Engineer: The target is the T6SS amidase immunity protein of the Tai4 family from Pluralibacter gergoviae: MGAKIIHRYYIFMLMIVSLSAAAKVLPETSSFTQQQIFTHWVENRCIGKITADKALVSDANASAAAWLEVSSLPVEVFEKADAAIDKGLKEPLTGSTHYSYNVLKCTLIAQSRDIQHLYSQ

The starting minibinder is: QLGEELRRIAAEFLGEDGKKEFSALLKQMEDEAAAEPNPEVKREIKRAAKQLLQAYDEAEDEQRQ

Backbone model:
């Protein structure tokens, strides 16, 4: 019984909280296309997933949030992108490597057909 | 701090079943924003949805640590 009532109550509470904690748009992000903004969000979100360094996780998530702030896409697209990032991170890079290449992998995921298809839907 | 409170609330939605409820909450917020005639209220609902998504992502990463 509580799920629908909890949803309404949380929505009301979150609107109150968001009025108090409004984030500012960084001017340096304002000249990018919506497709670039989405791609950069995916890159930053992916970086936050591949590191154990707490400072880098925090900075990557803050950077992703800055891109999210200037995006016109509905948040459901970002949820689907998050799942696609997790899927892409489970796939190994082709060939033998001496390095993890997780930073490169994040770039490849952000440019992948699966991710760019989410933008164009 | 308000950001920490959002993360704690979002953390209640972690896990397989919680993620489904979280996705439903975000979809409901986007649907309400789409139906909202007042542009200032519509903008605030969308901002709240973005902040909740960010808090969820932060809570998920913190759990992984």
């Amino acid at each position: 019984m509580g799920a629908k009532i909890i949803h309404r109550y949380y929505i009301f509470m979150l609107m109150i909280v968001s009025l108090s904690a409004a984030a500012k748009v960084l001017p340096e992000t304002s000249s990018f296309t919506q497709q670039q903004i989405f791609t950069h969000w995916v890159e930053n979100r992916c970086i936050g997933k591949i590191t154990a360094d707490k400072a880098l996780v925090s900075d990557a998530n803050a950077s992703a949030a800055a891109w999210l702030e200037v995006s016109s896409l509905p948040v459901e697209v970002f949820e689907k992108a998050d799942a696609a990032i997790d899927k892409g991170l489970k796939e190994p890079l082709t060939g033998s490597t001496h390095y993890s290449y997780n930073v490169l992998k994040c770039t490849l995921i952000a440019q992948s057909r699966d991710i760019q298809h989410l933008y164009s839907q | 701090q308000l950001g920490e409170e959002l993360r704690r609330i979002a953390a209640e939605f972690l896990g397989e079943d919680g993620k489904k409820e979280f996705s439903a909450l975000l979809k409901q917020m986007e649907d309400e924003a789409a139906a909202e005639p007042n542009p200032e209220v519509k903008r605030e609902i969308k901002r709240a949805a973005k902040q909740l998504l960010q808090a969820y992502d932060e809570a998920e990463d913190e759990q992984r640590q």

How does it sit?

Analyst: The structures are computed, not measured, and each change's effect is inferred from the modelled interface. Nonpolar residues from all three binder helices meet the target helix bearing I11, L14 and M15. Binder L26 and L53 cover target V75, while helix 3 runs past target E69 and ends with several acidic residues around target R45.

Engineer: What does Q51R+D57W do?

Analyst: Q51 grazes target S18, and D57 pairs with target R45 but lies near the similarly charged D82. The pair ranks better and becomes the parent sequence. R51 forms a salt bridge with target E69 and a hydrogen bond to the S18 backbone. W57 lies against target W41, R45, F78 and D82, plausibly replacing repulsion with broad packing. Neither change is isolated.

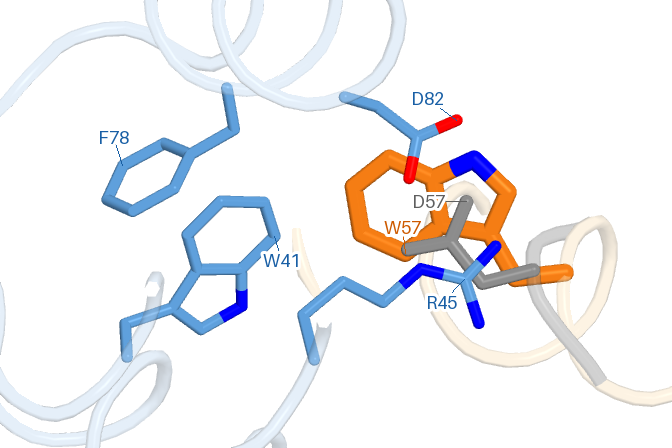
D57W beside target W41, R45, F78 and D82, with the old side chain gray, the new orange and target residues blue. In every panel, a dashed line is a polar contact in that particular model; the description keeps to bonds found in a majority of the models.

Engineer: And R47E+K50H+Q54R on that parent?

Analyst: R47 pairs with target E69, K50 hydrogen-bonds to the target backbone at L68, E69 and S71, and Q54 does so at N61. This round ranks far worse. The binder shifts, E47 disengages, H50 retains only target L68, and R54 meets target A62 and A65. Histidine probably cannot replace lysine's long reach to several backbone oxygens.

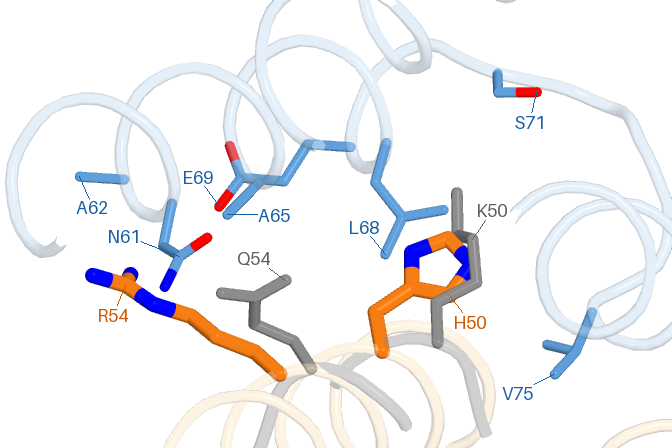
K50H and Q54R with target N61, A65, L68, E69 and S71.

Engineer: What about I9L+R51F?

Analyst: I9 touches target L14, and R51 links target S18 and E69. The changes are predicted to impair binding. In a shifted pose, L9 meets target I11 and F51 meets target L19. A phenyl ring supplies neither of arginine's polar bonds, which may contribute.

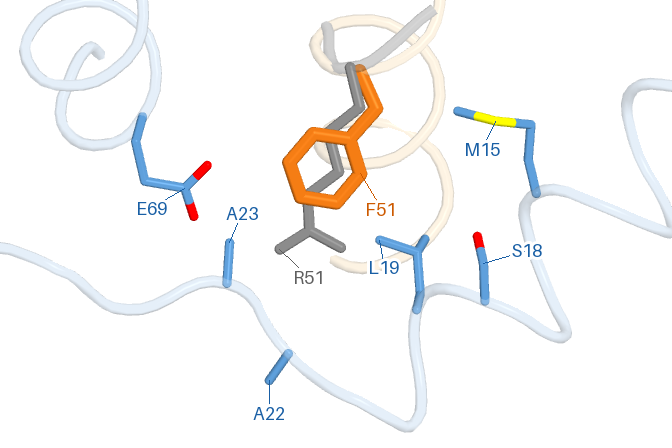
R51F with target S18, L19 and E69.

Engineer: How does I9V+F13L+L26V fare?

Analyst: I9 rests on target L14, F13 brushes target Y10, and L26 covers target V75 and E79. It underperforms badly in silico. V9 and L13 have no stable partners, and V26 keeps only V75. Shrinking three nonpolar side chains likely loosens the packing.

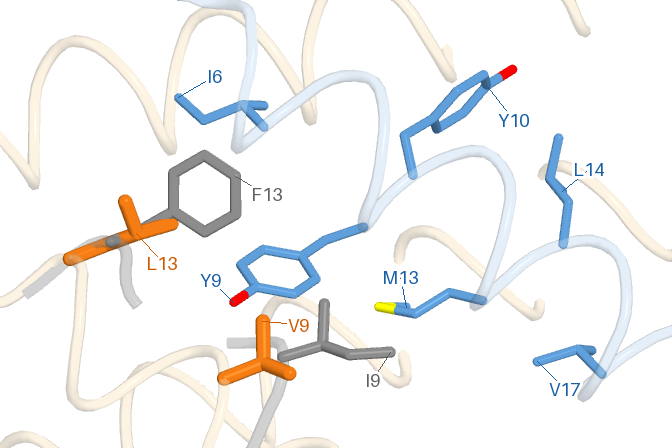
I9V and F13L with target Y10, L14 and V17.

Engineer: And S23D+R51K?

Analyst: S23 hydrogen-bonds to target E79, while R51 holds target S18 and E69. The variant ranks worse. D23 puts a negative charge beside E79, and K51 scarcely reaches E69. Either could hurt, although binder K19 pairs with E79 as the pose moves.

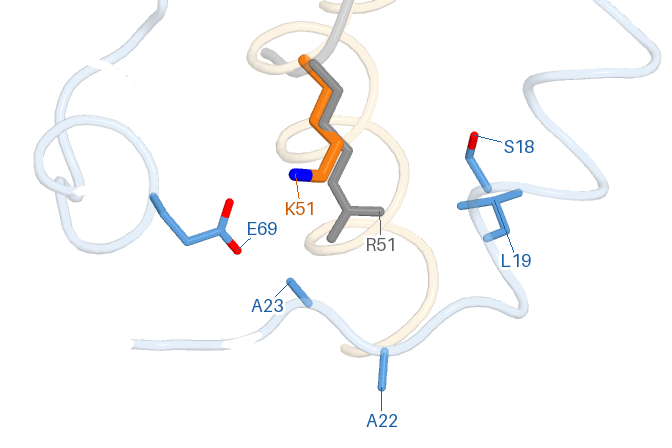
R51K with target S18 and E69.

Engineer: What happens with R8A+Q54S+D61S?

Analyst: Binder R8 has no stable target partner. Q54 contacts target N61 and A65, and D61 bonds to target R45 and N61. This combination outperforms in silico and is carried forward as the parent sequence. A8 stays uninvolved, S54 skims target A65 and L68, and S61 keeps the N61 hydrogen bond. Salt bridges from binder positions 47 and 61 disappear, so the contacts do not readily explain the gain.

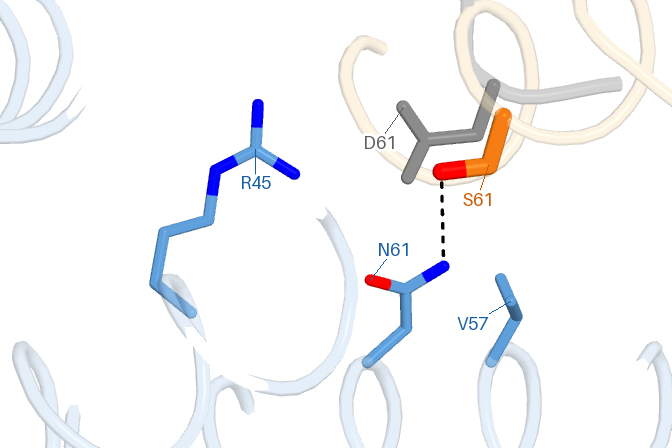
D61S with target R45, V57 and N61.

Engineer: From there, E44Q+R47D+R51A?

Analyst: E44 lies against target M15 and L19, R47 now just grazes target E69, and R51 bonds to target S18 and E69. The set is predicted to be harmful. None of the replacements holds a contact, suggesting that this stretch of helix 3 loses its grip.

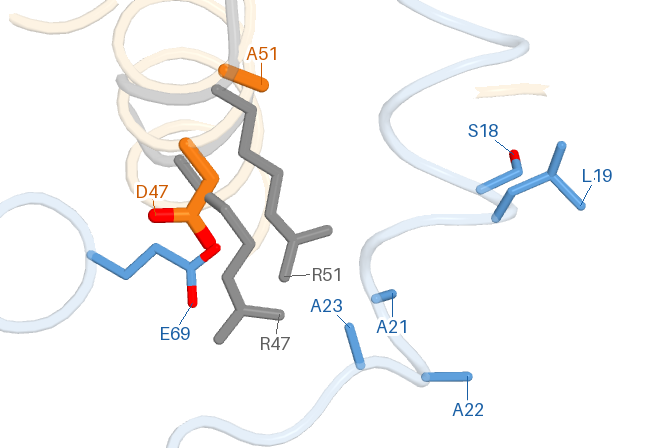
R51A and R47D with target S18, L19 and E69.

Engineer: What of L26Y+E32N?

Analyst: L26 covers target V75 and E79, and E32 forms a salt bridge with target R8. It ranks far worse, with no reliable placement of the binder. Crowding by tyrosine or loss of the charge pair is possible, but there are no trustworthy contacts to interpret.

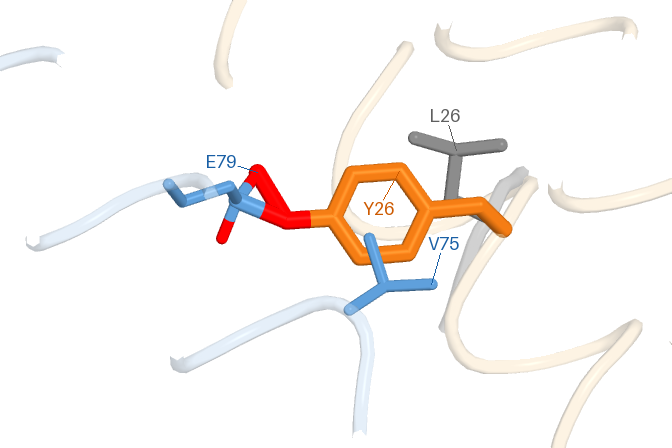
L26Y with target V75 and E79.

Engineer: And A35R+A59V?

Analyst: Neither alanine engages the target. The changes are predicted to be harmless but bring no gain, so the parent sequence stays. V59 remains uninvolved, and R35 approaches the like charge of target R8 at little apparent cost.

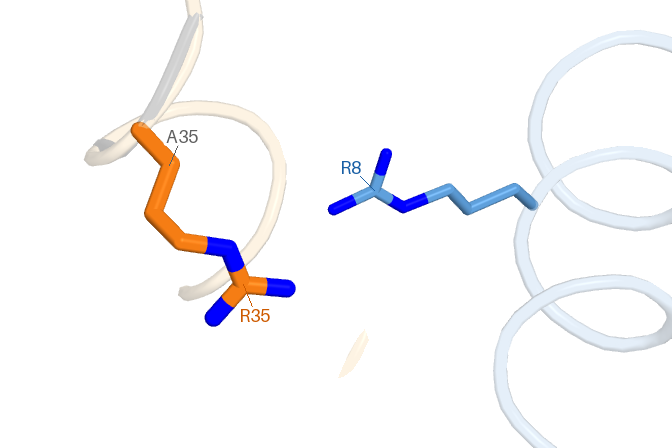
A35R with target R8.

Engineer: How about D17Q+A34D+A35R?

Analyst: None of these positions has a lasting target contact. The round ranks about the same and is not kept. The new residues also stay clear of the target, which probably explains the tolerance.

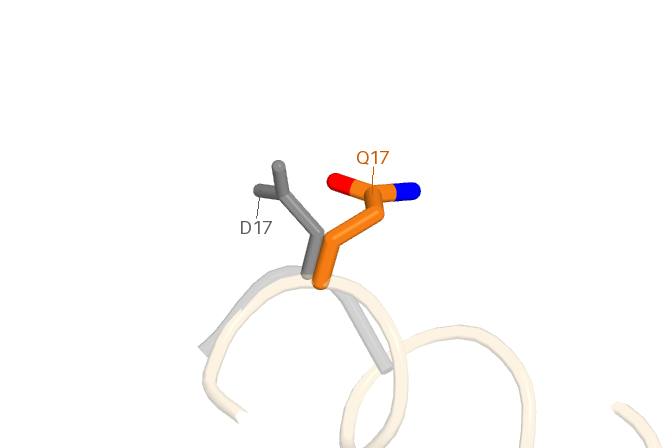
D17Q, with no target residue close enough to draw.

Engineer: What does S23H+L53M+S54Y do?

Analyst: S23 bonds to target E79, L53 touches target V75 and E79, and S54 skims target A65 and L68. Predicted binding is strongly impaired. Yet H23 keeps its bond, M53 meets target L68, V75 and F78, and Y54 meets target N61 and A65. Binder K50 and R51 each lose some contact with target E69, but the cause remains unclear.

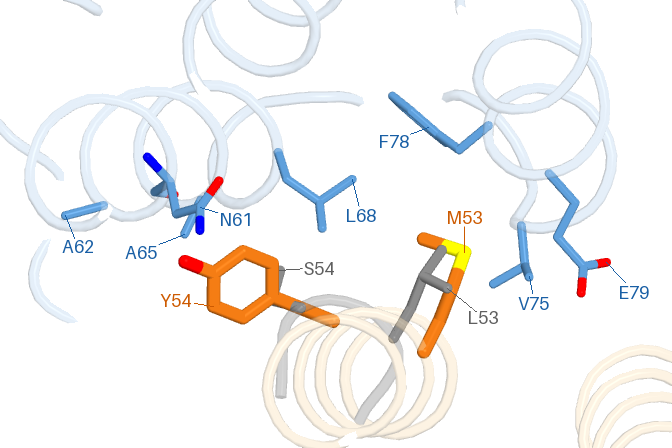
L53M and S54Y with target N61, A65, L68, V75 and F78.

Engineer: And F13W+E21G+R51K?

Analyst: F13 brushes target Y10, E21 has no target partner, and R51 links target S18 and E69. This ranks far worse. The binder moves, W13 and G21 make no stable contact, and K51 keeps the E69 salt bridge without the S18 bond. Charge alone may be insufficient there, and glycine may also destabilize helix 2.

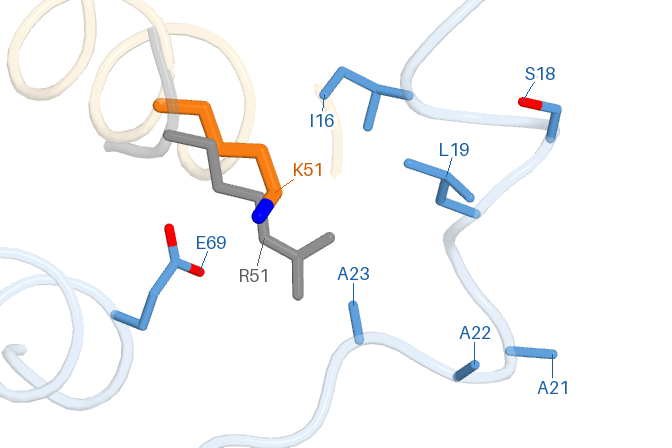
R51K with target I16, S18 and E69.

Engineer: What about E5Q+E21S+A49L?

Analyst: E5 and A49 lightly touch target V17 and V75 respectively, and E21 is unengaged. In silico, it underperforms by a wide margin. Q5 and S21 find no partners, L49 presses on V75, and helix 1 loses target L14 and V17. The larger leucine might wedge the surfaces apart.

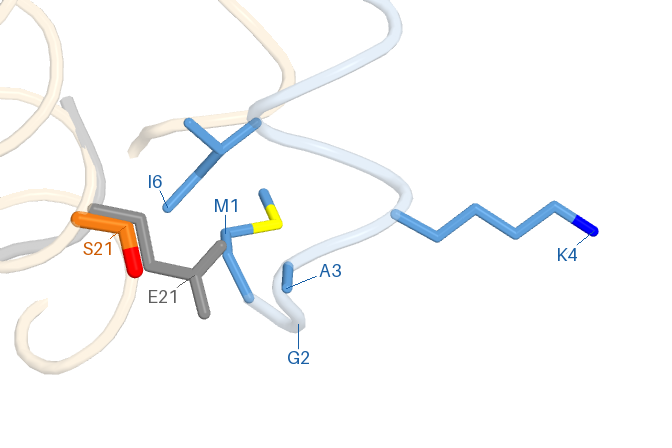
E21S with target M1, G2, A3, K4 and I6.

Engineer: How does E5D+L6V+E44Y compare?

Analyst: E5 grazes target V17, L6 rests against it, and E44 meets target M15 and L19. It ranks worse. Y44 makes extensive contact, including hydrogen bonds to the target backbone at L14, M15 and I16, but D5 and V6 retreat from V17. Packing lost there and at binder L25, M29 and A48 may outweigh the additions.

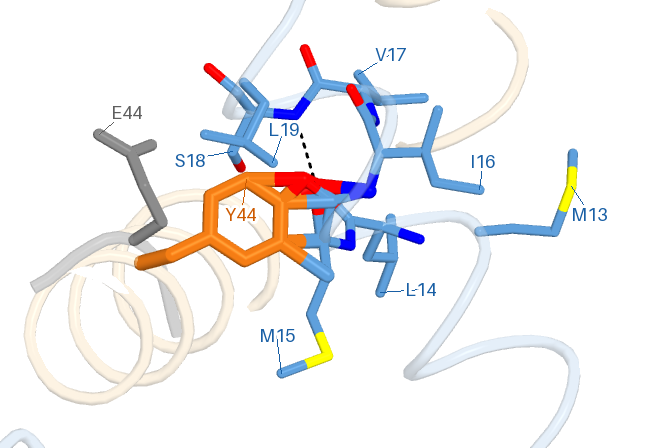
E44Y with target L14, M15, I16, S18 and L19.

Engineer: And L25R+E30L+R47H?

Analyst: L25 covers target Y10 and L14, E30 touches target P74 and bonds to the V75 backbone, and R47 grazes target E69. The trio is predicted to be very harmful. The pose shifts, with R25 on target Y9 and F12, H47 bonded to E69, and L30 touching V75 without a hydrogen bond. Losing that bond and putting charge into a nonpolar patch are both plausible causes.

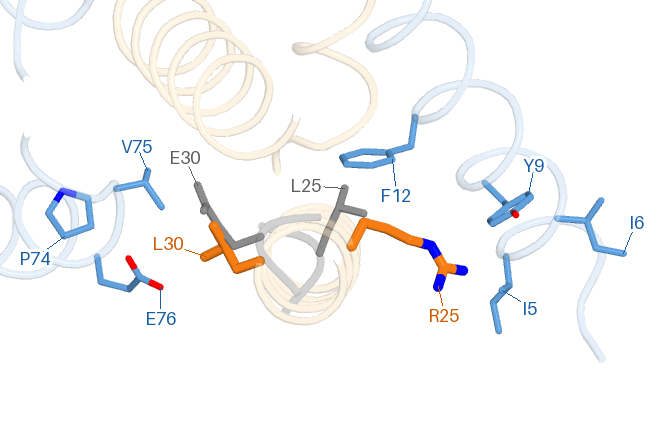
L25R and E30L with target Y9, F12, P74 and V75.

Engineer: What happens with M29F+K50L+L53F?

Analyst: M29 touches target I11 and L14, K50 bonds to the target backbone around E69, and L53 meets target V75 and E79. The variant underperforms in silico. In an altered pose, F29 meets target I11 and M15, L50 meets target L68, V75 and F78, and F53 extends to target W41, F78 and D82. The added packing apparently cannot compensate for lysine's hydrogen bonds.

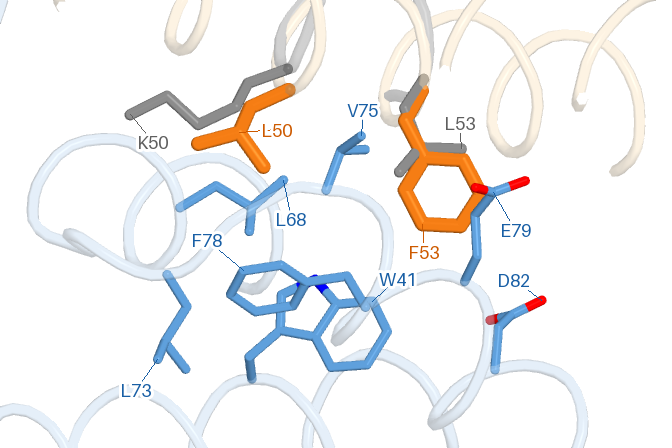
K50L and L53F with target W41, L68, V75, F78 and D82.

Engineer: What of E12A+E30I+R51D?

Analyst: E12 has no target partner, E30 bonds to the target V75 backbone, and R51 holds target S18 and E69. This round ranks far worse. A12 stays uninvolved, and I30 touches target V75 and E76 without the backbone bond. D51 hydrogen-bonds to S18 but cannot pair with E69. The lost polar anchors are likely contributors.

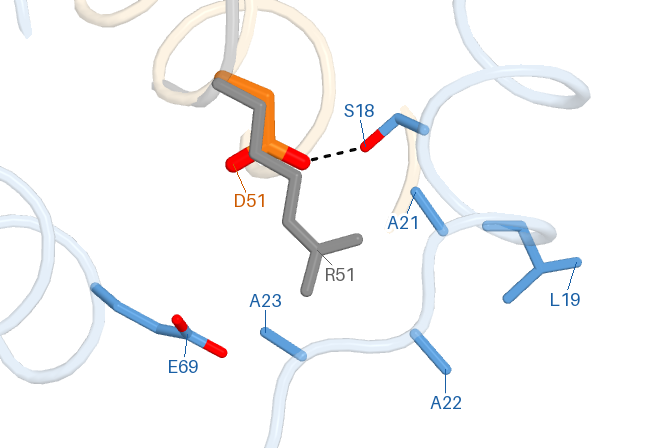
R51D with target S18 and E69.

Engineer: And E21F+R51L?

Analyst: E21 is unengaged, while R51 links target S18 and E69. The pair is predicted to impair binding. The binder repositions, with F21 on target M1 and I5 and L51 just brushing target I16 and E69. Losing arginine's bonds may let it slide, or the new ring may favor another pose.

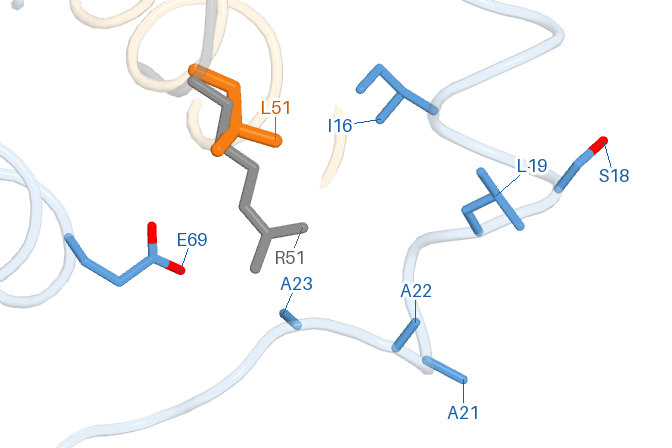
R51L with target I16, S18 and E69.

Engineer: Which design is best overall?

Analyst: The one carrying R8A+Q51R+Q54S+D57W+D61S, which ranks far better than the start and has a confidently predicted interface: QLGEELRAIAAEFLGEDGKKEFSALLKQMEDEAAAEPNPEVKREIKRAAKRLLSAYWEAESEQRQ

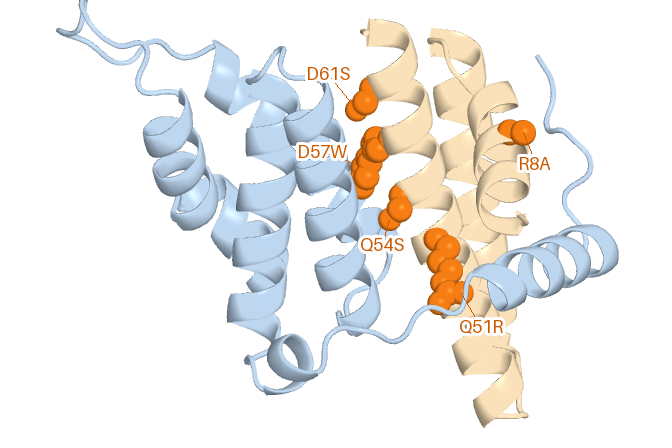
The final complex, with the target pale blue, the binder pale orange and side chains that differ from the start as orange spheres.

Engineer: So what does this target want from a binder?

Analyst: On binder helix 3, the predictions favor lysine at 50 for the target backbone at L68, E69 and S71, arginine at 51 to span target S18 and E69, and tryptophan at 57 against target W41, R45 and F78. Small serines fit at 54 and 61. They also favor aliphatic side chains at binder 6, 9, 25, 26 and 53 against target L14, V17 and V75, with glutamates at 30 and 32 for the target V75 backbone and R8. Because the changes come in groups, each preference is an inference.

The predictions disfavor replacing binder K50 or R51, shrinking the nonpolar contacts, and placing acids beside target E69 or E79. They also argue against adding bulk at the expense of existing hydrogen bonds or packing, even when it touches more of the target.